# Editing a nanobody against a STAS/SEC14 domain protein

The surface this nanobody covers is mostly helical: a central helix bearing a tryptophan and a mix of polar and nonpolar side chains, a short loop leading into it, and acidic residues on neighboring helices. It belongs to a STAS/SEC14 domain-containing protein from Marinicauda. All structures here are computed, and binding outcomes are judged from those models rather than measured.

Target: MNIDYWKWIGGSCLYARIPAEPEIKDQLEPVIELLELAKSQELDGLAFDFDHAGTPMKRGEDLWQIDQIMAHAMNSSLKVFAIIDRSQRNAWWLDLVSELEKSGLEARLFYDPQLAREWVETRFNS

Starting nanobody: QVQLVESGGGLVQAGGSLRLSCAASGIISRIVGMGWYRQAPGKERELVAGISSVSGRTYYADSVKGRFTISRDNAKNTVYLQMNSLKPEDTAVYYCAANIYSPRGYLYWGQGTQVTVSS

Predicted structure:
Amino acid sequence: MNIDYWKWIGGSCLYARIPAEPEIKDQLEPVIELLELAKSQELDGLAFDFDHAGTPMKRGEDLWQIDQIMAHAMNSSLKVFAIIDRSQRNAWWLDLVSELEKSGLEARLFYDPQLAREWVETRFNS
Amino acid sequence: QVQLVESGGGLVQAGGSLRLSCAASGIISRIVGMGWYRQAPGKERELVAGISSVSGRTYYADSVKGRFTISRDNAKNTVYLQMNSLKPEDTAVYYCAANIYSPRGYLYWGQGTQVTVSS
Repeated sequence: MNIDYWKWIGGSCLYARIPAEPEIKDQLEPVIELLELAKSQELDGLAFDFDHAGTPMKRGEDLWQIDQIMAHAMNSSLKVFAIIDRSQRNAWWLDLVSELEKSGLEARLFYDPQLAREWVETRFNS
Repeated sequence: QVQLVESGGGLVQAGGSLRLSCAASGIISRIVGMGWYRQAPGKERELVAGISSVSGRTYYADSVKGRFTISRDNAKNTVYLQMNSLKPEDTAVYYCAANIYSPRGYLYWGQGTQVTVSS
């Protein structure tokens, strides 16, 4: 796996910086790999930093990719998801966040990784 | 392994309706979504409609919105495509597809069912 990642919350959560690609579809294999890692390590949270998110996927591709992400997330111990994208204009992220929340997981979109870290910390500091 | 069997195709007049069925069997617990593609003569196969097994979210191509409805019967492991207000341009072989849980995604395909819409 050629992905930079760091541990948050004493190792219960990972923050990963996703390599830039022209299109978002090419940035999702690392996401799936991190979801598999989270399952194997029984992590409680993941934060995905799309420092330069690519062009959104076409319809239909969106359905298949969301279904794969949702299935991997639901098949894991994860409870908290943070998506970080400076643009905040990719509607695809909002669809993903909406689907994750409908399934009972806590998900939120951020433009700033520090704000994402603060939010994630509040989920586990009670 | 997953096996997909389509049915319900046929010849229909423009403005008419058909309902396609796709029954899934085998290791169906790995199916995360199902959908319908179609391929007209001389054209590329295109996704027509899909439904998530995880969330129930549906998707429709712009050309069929408001006319086609995808639905699922979990007890029968069957997905349906209700096609209303059919047009000659809907004439195609319709293929059922199943999106299989995997790191890279993988589609299983049915053998296809012919839909012909006469003028």

Numbering runs sequentially along each chain, without an antibody scheme. Edits are always in the binder, and each mutant is built on and compared with the reference, the best design so far.

## 1. S55T+P103E

This pair is predicted to be tolerated, and the starting design remains the reference. In CDR2, S55 hydrogen-bonds to target E99, whereas threonine leans against target M70. CDR3 position 103 stays peripheral, and binder Y101 loses its hydrogen bond to target H72. The new nonpolar contact may offset the polar losses.

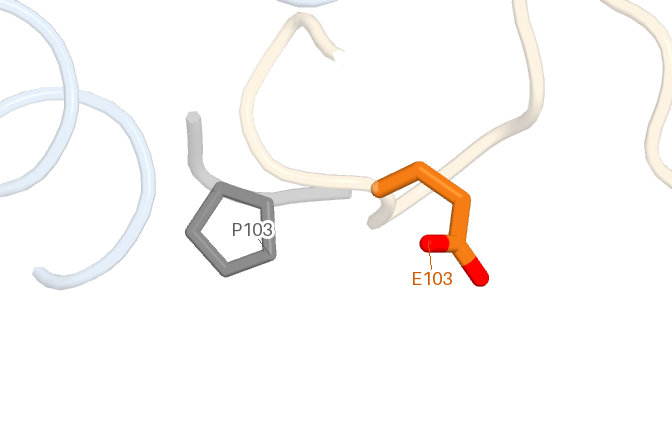
P103E with the old binder overlaid on the new pose; close-ups show old side chains in gray, new ones in orange and target residues in blue, though none is near enough here. Throughout, dashed lines are the polar contacts of just the one model drawn; some don't hold up in repeat predictions, and the text doesn't count them.

## 2. S102G+P103N

Predicted affinity rises, making this the new reference. The backbone at CDR3 position 102 keeps its hydrogen bond to target Q68 but loses the one to H72, while N103 only grazes Q68. These contacts don't explain the gain. Glycine and the loss of proline may let the loop settle more comfortably, but neither edit is isolated.

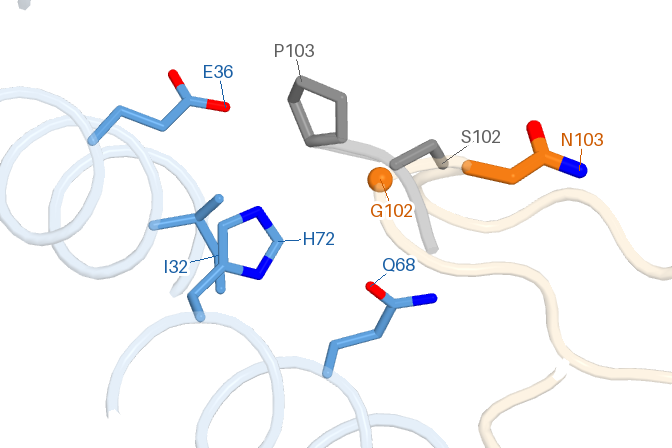
S102G+P103N beside target I32, E36, Q68 and H72.

## 3. G102M

G102M is predicted to diminish binding and is dropped. Methionine rests against target H72, and binder R57 gains contact with target E99, but the backbone hydrogen bond from position 102 to target Q68 disappears. Backbone placement seems to matter more here than added bulk.

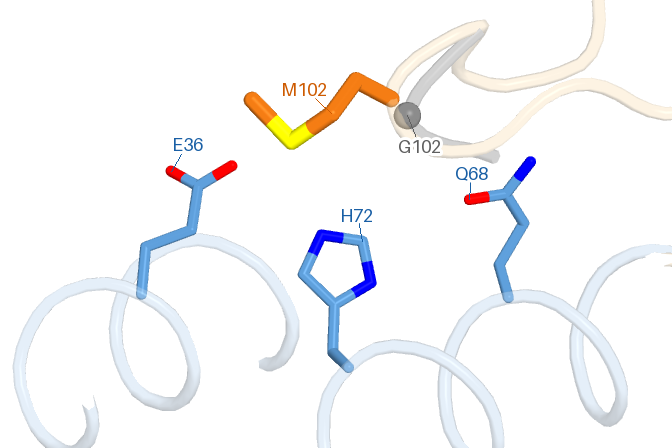
G102M with target E36, Q68 and H72.

## 4. Y59M

Predicted affinity holds steady, so the reference stands. The CDR2 tyrosine lies across target R59 and G60, while methionine retains only the R59 contact. Binder R57 meanwhile gains a salt bridge to target D95. An aromatic ring appears dispensable at this edge.

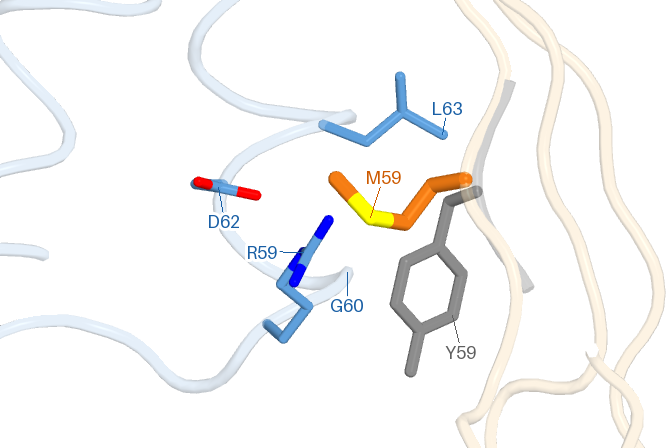
Y59M near target R59, G60, D62 and L63.

## 5. G35N

This edit is predicted to be severely damaging and is discarded. G35 in CDR1 just brushes target W64, and with asparagine the binder has no reliably modelled pose. Glycine, lacking a side chain, probably leaves room that the tryptophan needs.

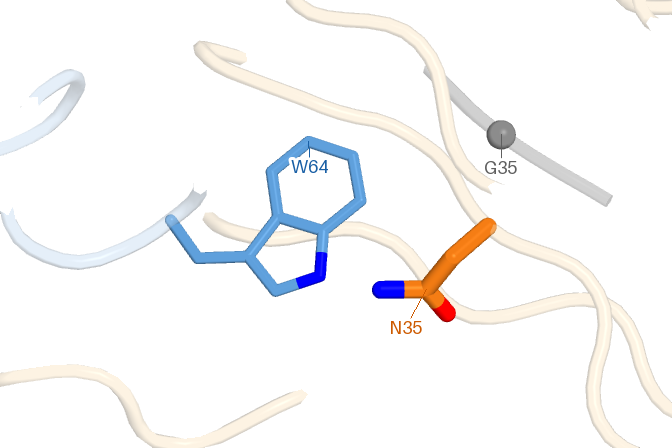
G35N and target W64.

## 6. G105A

G105A is predicted to boost binding and becomes the reference. This CDR3 glycine makes no consistent target contact, but alanine's methyl group meets target W64. Nearby, the backbones of binder G102 and R104 gain hydrogen bonds to target H72 and Q68, respectively. Binder R57 gains contact with target E99, while R104 loses contact with target E29. The methyl plausibly both covers the tryptophan and steadies the loop.

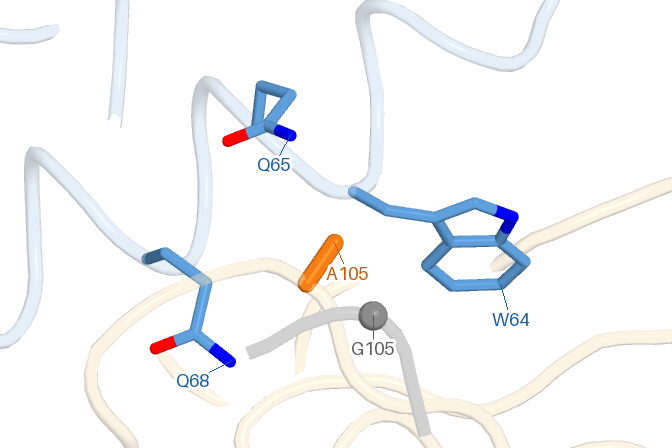
G105A among target W64, Q65 and Q68.

## 7. I28T+I100L

Predicted affinity increases, and both edits enter the reference. CDR1 position 28 has no lasting target contact before or after, and CDR3 position 100 keeps its backbone hydrogen bond to target Q68. The contacts offer no explanation, and the credit cannot be assigned to either edit.

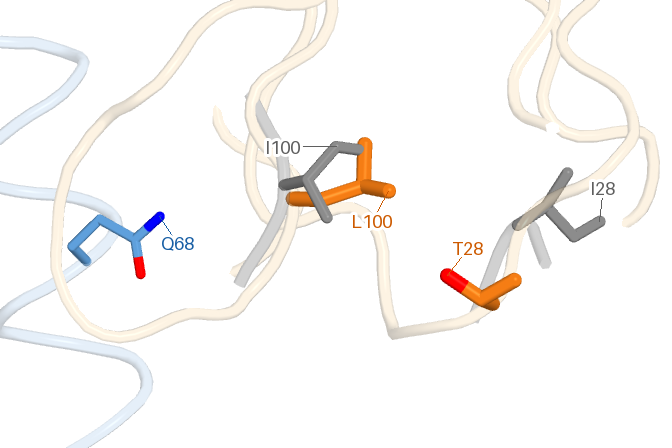
I28T+I100L with target Q68.

## 8. G35L+R104L

Predicted affinity falls sharply, and the reference is kept. L35 presses against target W64, while binder framework residue Y37 loses both its packing and its hydrogen bond with that tryptophan. In CDR3, L104 touches target L28, E29, I32 and Q68 but lacks the backbone bond that R104 makes to Q68. Binder S55 also loses its bond to target E99. Crowding at position 35 would fit the G35N result, though removing a positive charge near acidic target E29 may contribute.

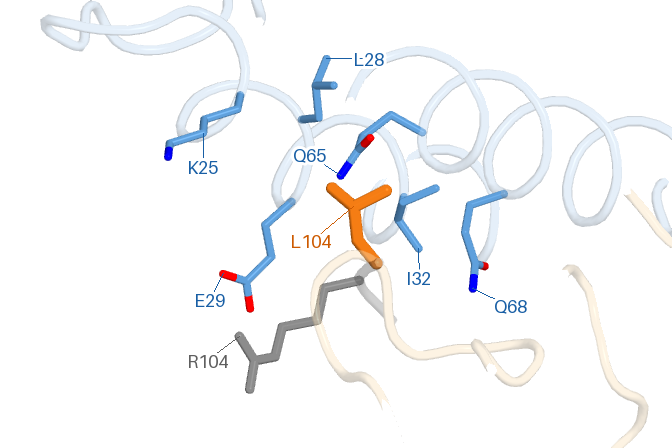
R104L near target L28, E29, I32 and Q68.

## 9. R57K+A105T

Predicted binding is essentially unchanged, and neither edit is retained. In CDR2, R57 forms salt bridges with target D95 and E99, whereas lysine reaches only E99. T105 preserves the contact with target W64 and adds a hydrogen bond to Q65, while binder K65 comes near the like-charged target R59. Gains and losses may cancel.

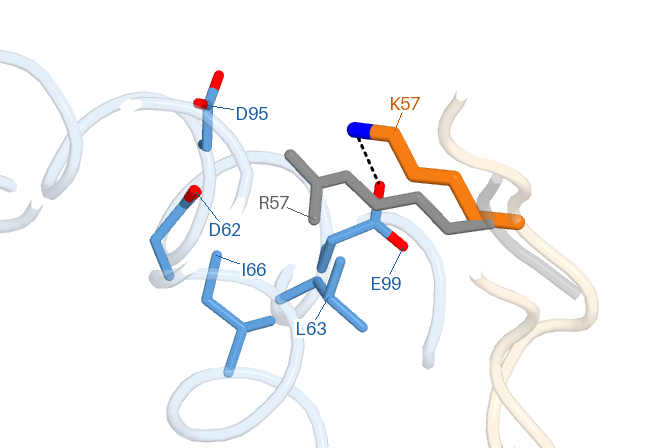
R57K with target I66, D95 and E99.

## 10. V32P+G33L

These CDR1 edits are predicted to be highly damaging and are set aside. V32 sits against target D67 and A71, but proline keeps only A71. Position 33 goes from skimming target W64 and D67 to pressing on both, plus Q68, and the pose shifts. Despite some new contacts, binder Y37 loses its packing with target W64, S55 its bond to target E99, and R57 its salt bridge to target D95. Leucine may wedge the surfaces apart, or proline may distort the loop.

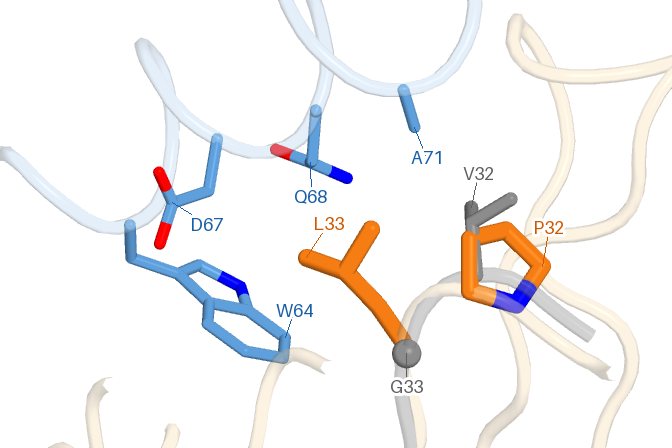
V32P+G33L with target W64, D67, Q68 and A71, the old binder overlaid on the new pose.

## 11. Y101L+G102T

Predicted affinity decreases, leaving the reference in place. In CDR3, Y101 hydrogen-bonds to target E36, H72 and N75; leucine still lies against target A71 and H72 but makes none of those bonds. T102 retains both of glycine's backbone bonds, yet binder R104 loses its bond to target Q68, and A105 its contact with target W64. The missing tyrosine hydroxyl is a likely cause, though threonine could also disturb the loop.

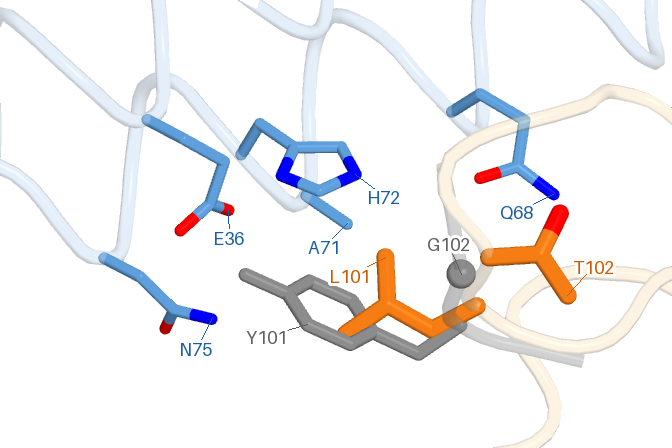
Y101L+G102T facing target E36, Q68, A71, H72 and N75.

## 12. R57K+R104M

This combination is predicted to diminish binding greatly and is not kept. K57 now bridges only to target D95. M104 keeps the backbone bond to target Q68 and touches L28, E29 and I32, but binder N99 loses its hydrogen bond to the backbone of target W64, and A105 loses contact with that residue. Since R57K was tolerated alongside A105T, suspicion falls on replacing R104, though this is unproven.

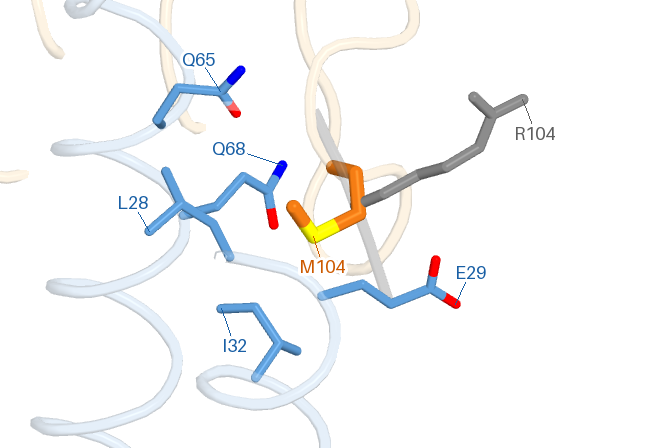
R104M beside target L28, E29, I32 and Q68.

## 13. G35E+R57S

Predicted affinity falls steeply, so the reference is unchanged. No dependable pose emerges, leaving no new contacts to inspect. Glutamate brings bulk and charge to the position beside target W64, and serine cannot replace arginine's salt bridges to target D95 and E99. The earlier G35N result suggests that filling position 35 could be enough.

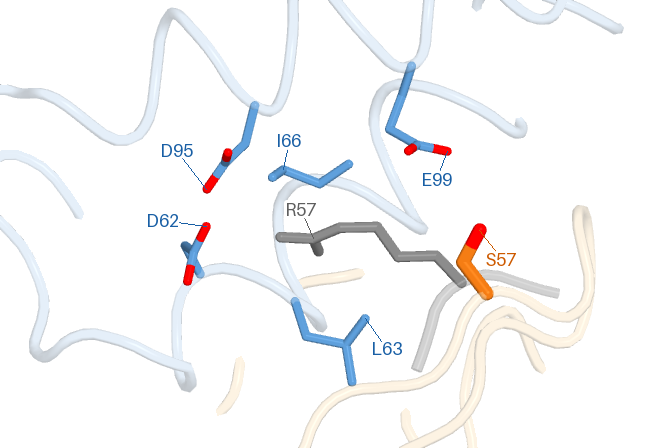
R57S overlaid on the earlier design's pose, with target I66, D95 and E99.

## 14. V54Y+A105G

The pair is predicted to be damaging and goes no further. In CDR2, V54 contacts target M70 and A71, whereas tyrosine contacts A71 and M74. G105 gives up the contact with target W64. Binder R104 gains a salt bridge to target E36, but Y101 loses its bonds to target E36 and H72, and G102 its bond to H72. Undoing G105A could account for the decline, so tyrosine's own effect is unclear.

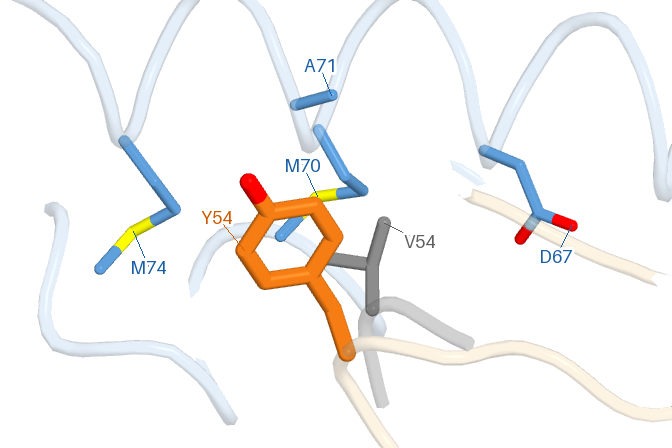
V54Y with target D67, M70, A71 and M74.

## 15. S53F

S53F is predicted to be tolerated, with no clear gain, and the reference stays. Neither serine nor phenylalanine at this CDR2 position touches the target consistently, so the ring probably has nothing to engage.

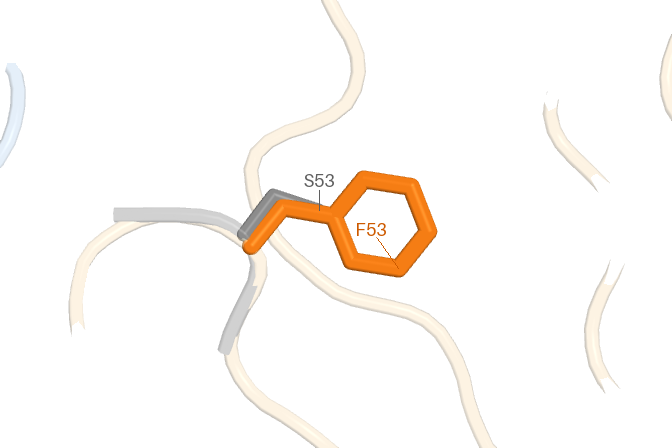
S53F, with no target residue close enough to draw.

## What this target wants

The best design is mutant 7, carrying I28T+I100L+S102G+P103N+G105A. Its predicted binding is far better than that of the start, although the modelled interface is only moderately confident.

Final nanobody: QVQLVESGGGLVQAGGSLRLSCAASGITSRIVGMGWYRQAPGKERELVAGISSVSGRTYYADSVKGRFTISRDNAKNTVYLQMNSLKPEDTAVYYCAANLYGNRAYLYWGQGTQVTVSS

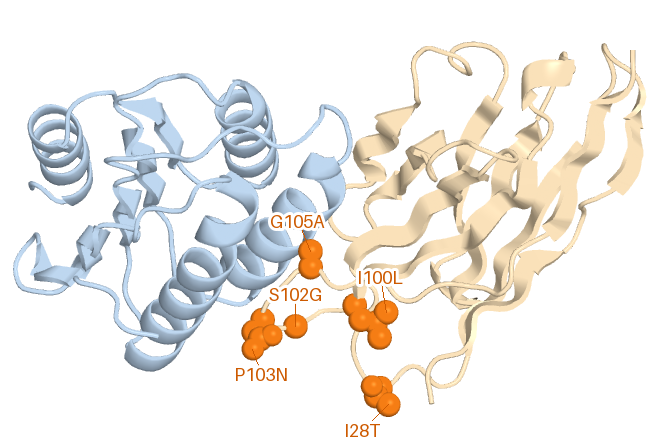
The final complex, with the target in pale blue, the binder in pale orange and side chains that differ from the start as orange spheres.

The predictions favor enclosing target W64 with binder Y37, N99, L107 and a small side chain at 105, ideally alanine, while glycine at 35 leaves it room. Target Q68 and H72 take hydrogen bonds from the CDR3 backbone, with glycine preferred at 102. Binder Y101 supplies a ring for target A71 and H72 and hydrogen bonds to E36, H72 and N75. Binder V32 and V54 provide compact nonpolar cover around target A71.

At the acidic flanks, the models favor a positive side chain at binder 57, facing target D95 and E99, and arginine at 104, near target E29. Binder positions 53 and 59 appear more forgiving.

The clearest thing to avoid is a side chain at 35. Bulk at 33 or 102, proline at 32 and nonpolar replacements at 101 or 104 also accompany predicted losses, though of these only G102M is tested alone.